# Side-chain variation in a nanobody designed against SPH13

The target was S-protein homolog 13 (SPH13) from Arabidopsis thaliana, modelled with this sequence: GRLELKNEISGVASVRKAKLAVRCWSNEDDLGWNMLKPKQSRIWKFTTMNMWPFQKTEFRCQFRSGFGTTNEDVVTVFSVKDGFRKQCGVGGDECFWVAKRDGFYLRRIVKDGGGDSRKKYVDVLKSKWVWKW

The starting nanobody had this sequence: QVQLQESGGGLVQAGGSLRLSCAASGFTFKMDIMGWYRQAPGKEREFVAAISVNDHTYYADSVKGRFTISRDNAKNTVYLQMNSLKPEDTAVYYCATIDMDFEDWEYKFDHWGQGTQVTVSS

Folding the sequences together gives this model.
């Protein structure tokens, strides 16, 4: 499987406002808080395991932008559970998330029905940035 | 360089109203989280209200229903409409920007205005 988180925050007067604070963890790993610069990505590559008794892979993140946080404090950005995989598009083994100036988006892989080998994407708003005091 | 200037403070009777203004310069105003804070003599600074880049508004419990924050991006100005004022609202009111601090991973007050005095008499 593959998880990508990209910071596409742009069109801001200050580089400081385009930075994204991110904390992501899985069942096995917690990287703590990190800064994601404009146009920078974090990418995780991993083997998914669906076999009992082994636990399914799941990644969760927290976000803090110059414009606020996501509506949910902790966002699941990847899970091997059937309901989640379908949200990432056809195949469900690759998930791509994009932070933009107005909010946080899931980039869905759209099924290629022809002989065209290029993947096509649709960005779906997950949460506008909200500021919580 | 960011500059914030508060105005509209003064003396008012309990139950009265005031409108505070905060004029901003030196940045793209619509791209910031803006807020109002207040400090009474001998007390800690306390949060009053904030408005996000997406125009969501936030209020301290003590002012909900009485105070309204708004902004005019064309004028780079944020407003605090204060109604049904009480003596306990007496304080210096500050306008501030709020931004993410990448050393502490916390939201902090970044730029401050000079303050405007609000006095509510009984």
């Amino acid at each position: 499987g593959r998880l990508e988180l990209k910071n596409e925050i742009s069109g801001v007067a200050s580089v400081r406002k385009a930075k994204l604070a991110v904390r992501c963890w899985s069942n096995e790993d917690d990287l703590g808080w990190n800064m994601l610069k404009p146009k920078q990505s974090r990418i995780w590559k991993f083997t998914t395991m669906n076999m009992w008794p082994f636990q399914k892979t799941e990644f969760r993140c927290q976000f803090r932008s110059g414009f606020g946080t996501t509506n949910e404090d902790v966002v699941t950005v990847f899970s091997v559970k059937d309901g989640f995989r379908k949200q990432c598009g056809v195949g469900g083994d690759e998930c791509f998330w994009v932070a933009k100036r107005d909010g946080f988006y899931l980039r869905r892989i759209v099924k290629d029905g022809g002989g065209d080998s290029r993947k096509k994407y649709v960005d779906v708003l997950k949460s506008k940035w909200v500021w919580k005091w | 360089q960011v500059q914030l200037q508060e105005s509209g403070g003064g003396l008012v009777q309990a139950g009265g109203s005031l409108r505070l203004s905060c004029a901003a310069s030196g940045f793209t105003f619509k791209m910031d989280i803006m807020g109002w804070y207040r400090q009474a003599p001998g007390k800690e600074r306390e949060f009053v209200a904030a408005i996000s880049v997406n125009d969501h508004t936030y209020y301290a419990d003590s002012v909900k229903g009485r105070f309204t924050i708004s902004r005019d991006n064309a004028k780079n100005t944020v407003y605090l409409q204060m109604n049904s004022l009480k003596p306990e609202d007496t304080a210096v009111y500050y306008c501030a920007t709020i931004d993410m601090d990448f050393e502490d991973w916390e939201y902090k007050f970044d730029h401050w205005g000079q303050g405007t005095q609000v006095t509510v008499s009984s």

In the starting model, the site included the target's basic residues R16, K17, R64 and R101, a surface around A21 and M35, and the aromatic loop residues F67, W131 and W133. The nanobody met it with all three binding loops (CDR1 to CDR3) and some framework residues. Numbering is sequential along each chain and follows no antibody scheme.

Every gain, loss and unchanged result below, like every structure, was computed rather than measured. Each step mutated the best design so far, called the reference, and was compared with it.

## 1. K30D

The first mutation reversed the charge of K30 in CDR1, which had no steady contact with the target. Predicted affinity increased, and the variant became the reference. D30 made no steady contact either, so the contacts did not explain the gain, although a negative charge may have suited this basic site.

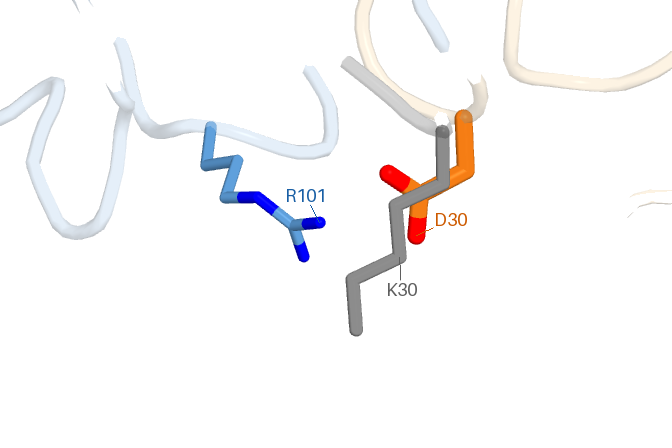
K30D near target R101, with the old side chain in gray, the new in orange and the target in blue. These views use one predicted model apiece and draw its polar contacts as dashes; the text follows the consensus of the predictions, so the two can differ.

## 2. I33V

I33 in CDR1, which rested against target F67 and W131, was shortened to valine. The variant ranked far lower and was dropped. The model could not place it reliably, suggesting that this aromatic surface needed more nonpolar bulk than valine supplied.

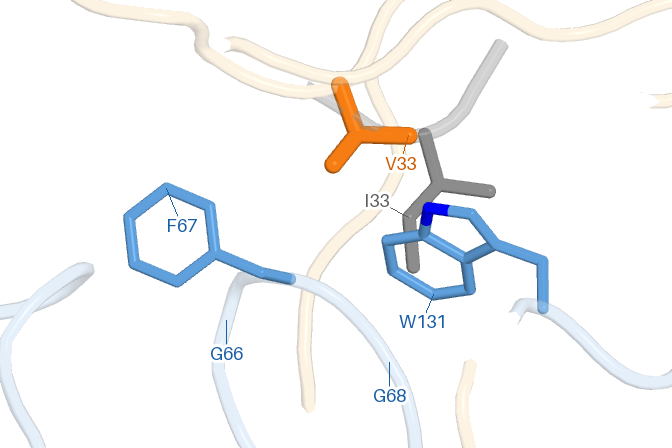
I33V with target G66, F67, G68 and W131.

## 3. W105T

Threonine replaced W105 in CDR3, which lay across target A21, W33, N34 and M35 and made a backbone hydrogen bond to R64. By the model, binding became far less likely. No dependable pose emerged, probably because a small polar side chain could not cover the surface spanned by the indole ring.

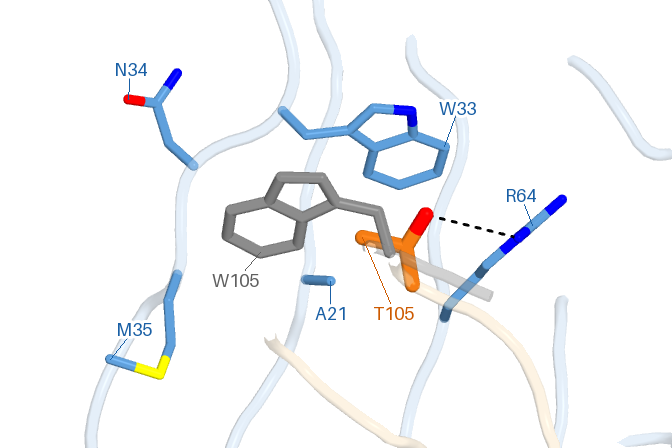
W105T with target A21, W33, N34, M35 and R64.

## 4. H56D

In the reference, H56 of CDR2 touched target V130 and hydrogen-bonded to the backbone of W131. With aspartate in its place, predicted affinity decreased sharply. The binding geometry was uncertain, but aspartate lacks both a ring and a side-chain hydrogen-bond donor, and either may have mattered.

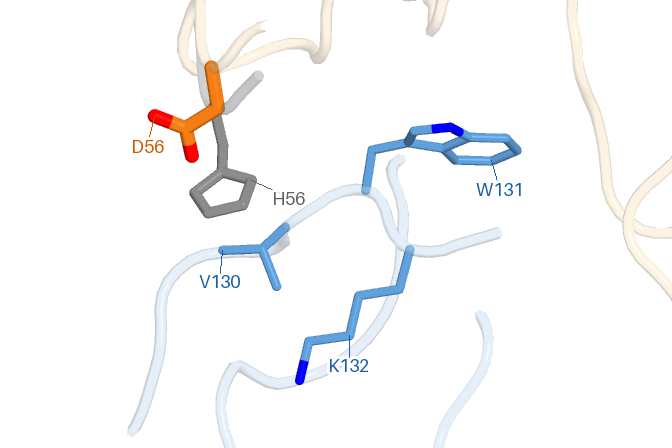
H56D with target V130, W131 and K132.

## 5. D32Y

D32 in CDR1, which formed a salt bridge with target K17, was changed to tyrosine. This design ranked higher and became the reference. Y32 lay against K17, while the binder's M31 gained contact with target A13 and a backbone hydrogen bond to K17. Lysine has a long hydrocarbon stem, and a ring resting on it may have seated the loop better than the charge pair had.

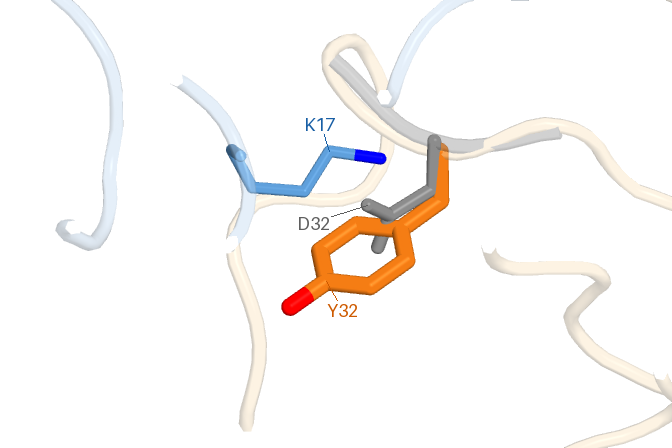
D32Y with target K17.

## 6. M31V

Valine was substituted for M31 in CDR1, which touched target V12 and A13 and bonded through its backbone to K17. Predicted affinity was essentially unchanged, so the reference kept methionine. V31 retained the backbone bond but leaned on target F67 instead. Among other shifts, binder D30 gained a salt bridge to R101 and N54 reached D102 and K128, while binder F47 left W131. These changes may have offset one another.

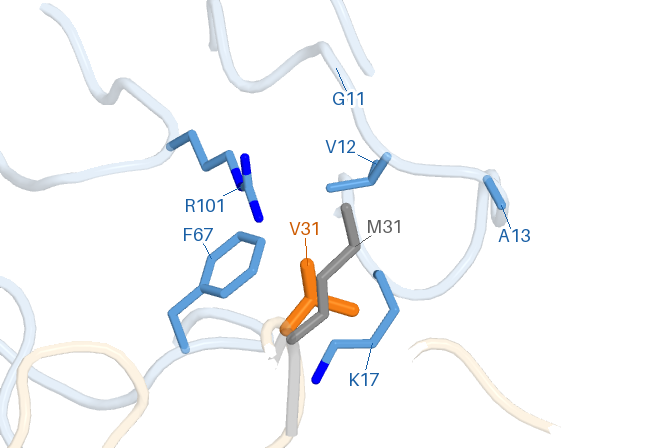
M31V with target V12, A13, K17, F67 and R101.

## 7. M100D

M100 in CDR3, which lay against target R64, became aspartate. The model judged the variant far less likely to bind and gave it no trustworthy placement. Although an acid can pair with arginine, the result suggested that nonpolar contact mattered more here.

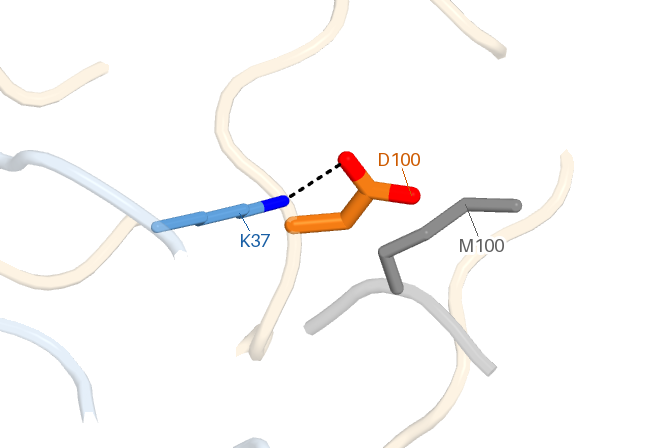
M100D near target K37, with the old binder superimposed on the new pose.

## 8. M100E

The same methionine beside target R64 was next replaced with glutamate, one carbon longer than aspartate. Predicted affinity again decreased greatly, and the pose remained doubtful. Extra reach had not helped, which pointed to the carboxylate itself as the likely problem.

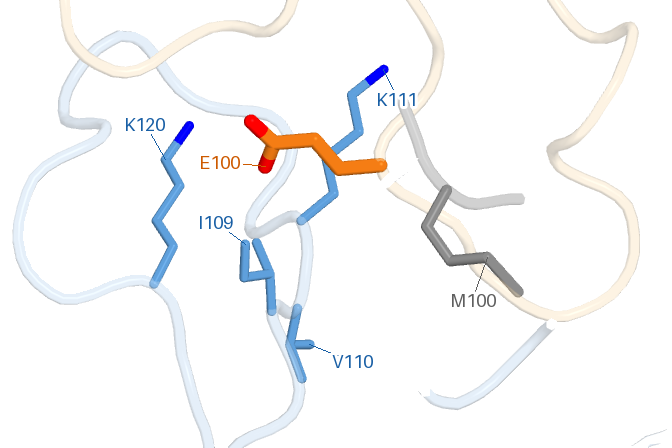
M100E near target I109, V110, K111 and K120, with the old binder superimposed on the new pose.

## 9. M100F

Phenylalanine then took the place of M100 against target R64. Predicted affinity increased, and the mutation was carried forward. F100 touched both R64 and A21, although binder W105 lost its backbone hydrogen bond to R64. A broad, uncharged ring probably covered this surface better than methionine or either acid.

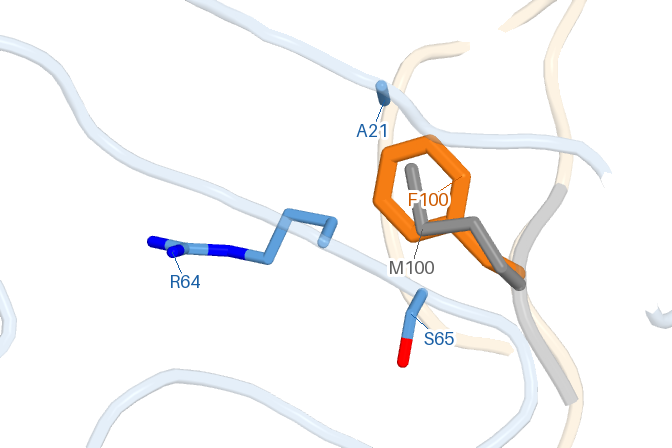
M100F with target A21, R64 and S65.

## 10. M31R

Arginine replaced M31, which by now contacted target V12, A13 and F67 and still had its backbone bond to K17. The variant ranked far below the reference. R31 kept the K17 bond and F67 contact but left V12 and A13 and pressed against target R101. Binder D99 also lost its salt bridge to R16. Repulsion between the two arginines was a plausible cause of the decline.

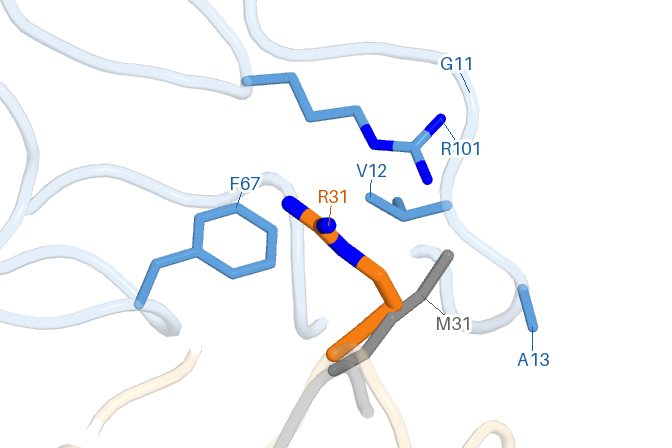
M31R with target G11, V12, A13, F67 and R101.

## 11. I33W and Y107D

This step combined I33W, beside target F67 and W131, with Y107D in CDR3. Y107 had contacted target R64, G68, T69 and W131 and hydrogen-bonded to the backbones of S65 and G68. The pair made binding far less likely in the model, and no reliable complex was obtained. Crowding by tryptophan, loss of the tyrosine's contacts, or both could have been responsible.

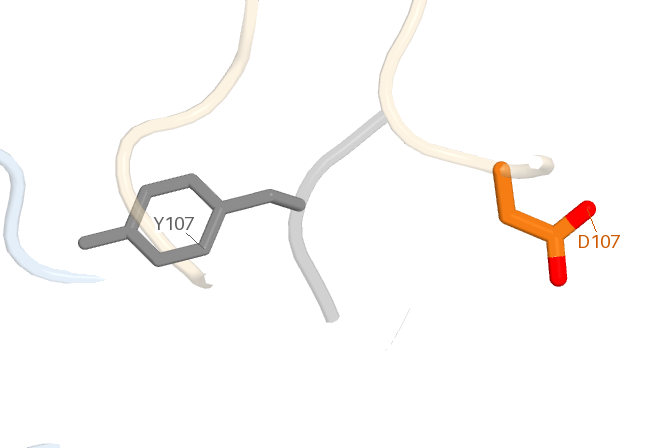
Y107D, with the old binder superimposed on the new pose and no target residue near enough to draw.

## 12. D110Y

D110 in CDR3, the salt-bridge partner of target R16, was changed to tyrosine. A large decrease in predicted affinity followed, with no convincing pose. The exchange that had helped at position 32 thus did not transfer, perhaps because this position depended on the charge pair.

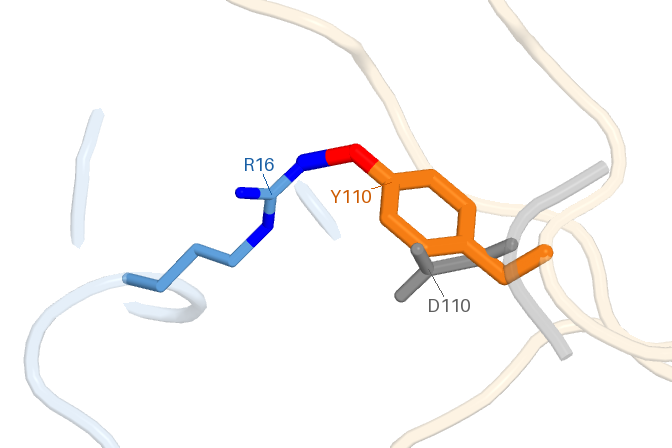
D110Y with target R16.

## 13. M31E and V53T

M31, in contact with target V12, A13, K17 and F67, became glutamate, while V53 in CDR2, also against F67, became threonine. The double mutant ranked higher and was adopted as the reference. E31 preserved the methionine's contacts and added a hydrogen bond to the A13 backbone and a salt bridge with R101. T53 stayed against F67, and binder D99 lost some contact with R16. Charge complementarity at position 31 would fit the opposite result with arginine, but neither mutation was tested alone.

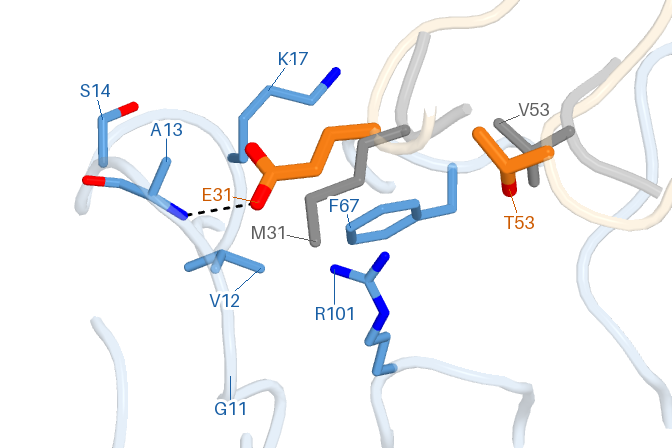
M31E and V53T with target V12, A13, K17, F67 and R101.

## 14. I33L

I33, still against target F67 and W131, was exchanged for its isomer leucine. The ranking held about level, and isoleucine was retained. L33 touched the same two rings, and binder D99 regained its close fit against R16. Taken with I33V, this suggested that nonpolar volume mattered more than the position of the branch.

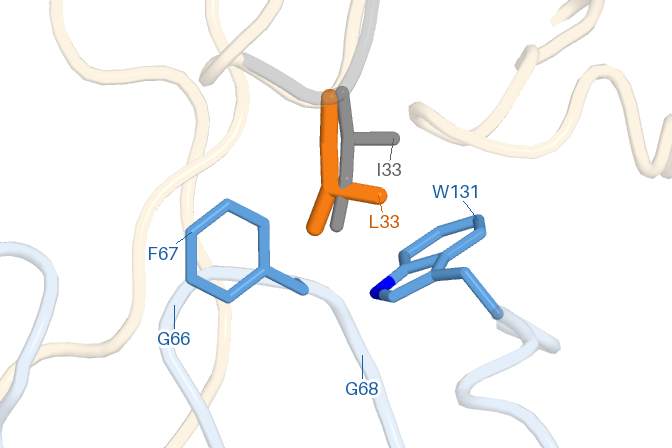
I33L with target G66, F67, G68 and W131.

## 15. T53V and Y107H

T53, beside target F67, reverted to valine, and histidine replaced Y107, which engaged W131 and the target segment from R64 to T69. Predicted affinity fell steeply, and the model settled on no clear arrangement. Earlier references had carried V53, so the shorter reach of histidine was the likelier cause, though this step did not isolate it.

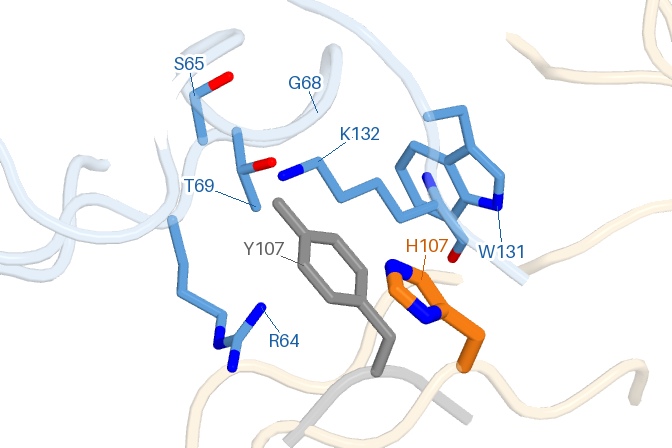
Y107H with target R64, S65, G68, T69, W131 and K132.

## 16. Y58L and F102W

Leucine replaced Y58 in CDR2, which touched target K132 and W133, and tryptophan replaced F102 in CDR3, which covered K19, L20, A21 and M35. This variant ranked lower and was not kept. W102 met the same residues as before, while L58 contacted W131 and W133. Binder E31 lost its salt bridge to R101, and A50 lost contact with W131. A shift in how the nanobody sat may have been responsible, but it could not be assigned to either mutation.

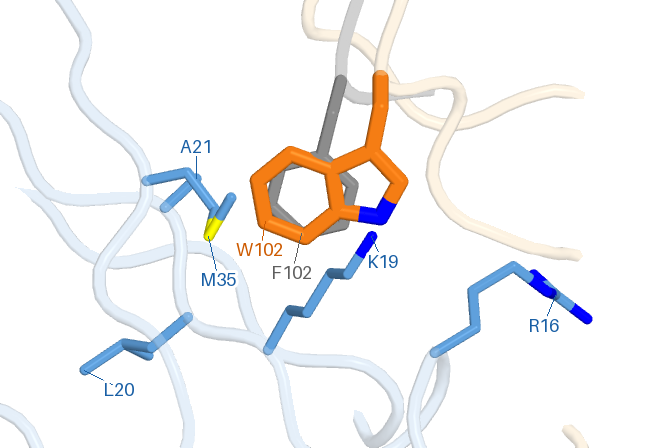
F102W with target R16, K19, L20, A21 and M35.

## 17. I33E and T53V

Glutamate replaced I33 against target F67 and W131, while T53, also against F67, returned to valine. By the model, this design was far less likely to bind, and its pose was unresolved. Burying a charge against aromatic rings was the probable cost, although a contribution from T53V could not be excluded.

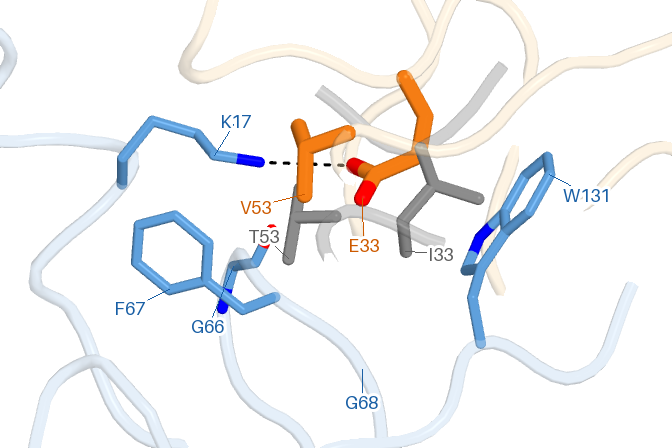
I33E and T53V with target K17, G66, F67, G68 and W131.

## The resulting design and the preferences of the site

The best design overall came from step 13 and carried K30D, M31E, D32Y, V53T and M100F. It ranked far above the start, and its interface was predicted with confidence.

Its sequence was: QVQLQESGGGLVQAGGSLRLSCAASGFTFDEYIMGWYRQAPGKEREFVAAISTNDHTYYADSVKGRFTISRDNAKNTVYLQMNSLKPEDTAVYYCATIDFDFEDWEYKFDHWGQGTQVTVSS

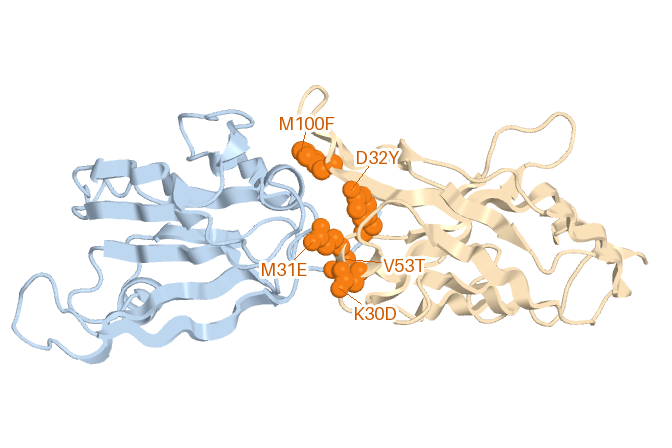
The final complex, with the target in pale blue, the binder in pale orange and the side chains that differ from the start as orange spheres.

The predictions favored acidic binder residues facing target R101, R16 and K17. In the final model, D30 and E31 paired with R101, and D99 with R16 and K17. Aspartate was also preferred to tyrosine at position 110, although its salt bridge was absent from that model. A basic neighbor did not always call for an acid, however: aromatic rings ranked higher at binder position 32, against K17, and at position 100, against R64.

Elsewhere, the predictions favored well-fitted nonpolar and aromatic side chains. These were isoleucine or leucine at binder position 33 against F67 and W131, H56 beside V130, and W105 across the A21 and M35 surface. Paired mutations gave less direct support for keeping Y107, Y58 and F102. The changes to avoid, by the model, were a positive charge at position 31, an acid at 56 or 100, a smaller side chain at 33 or 105, and probably a charge at 33.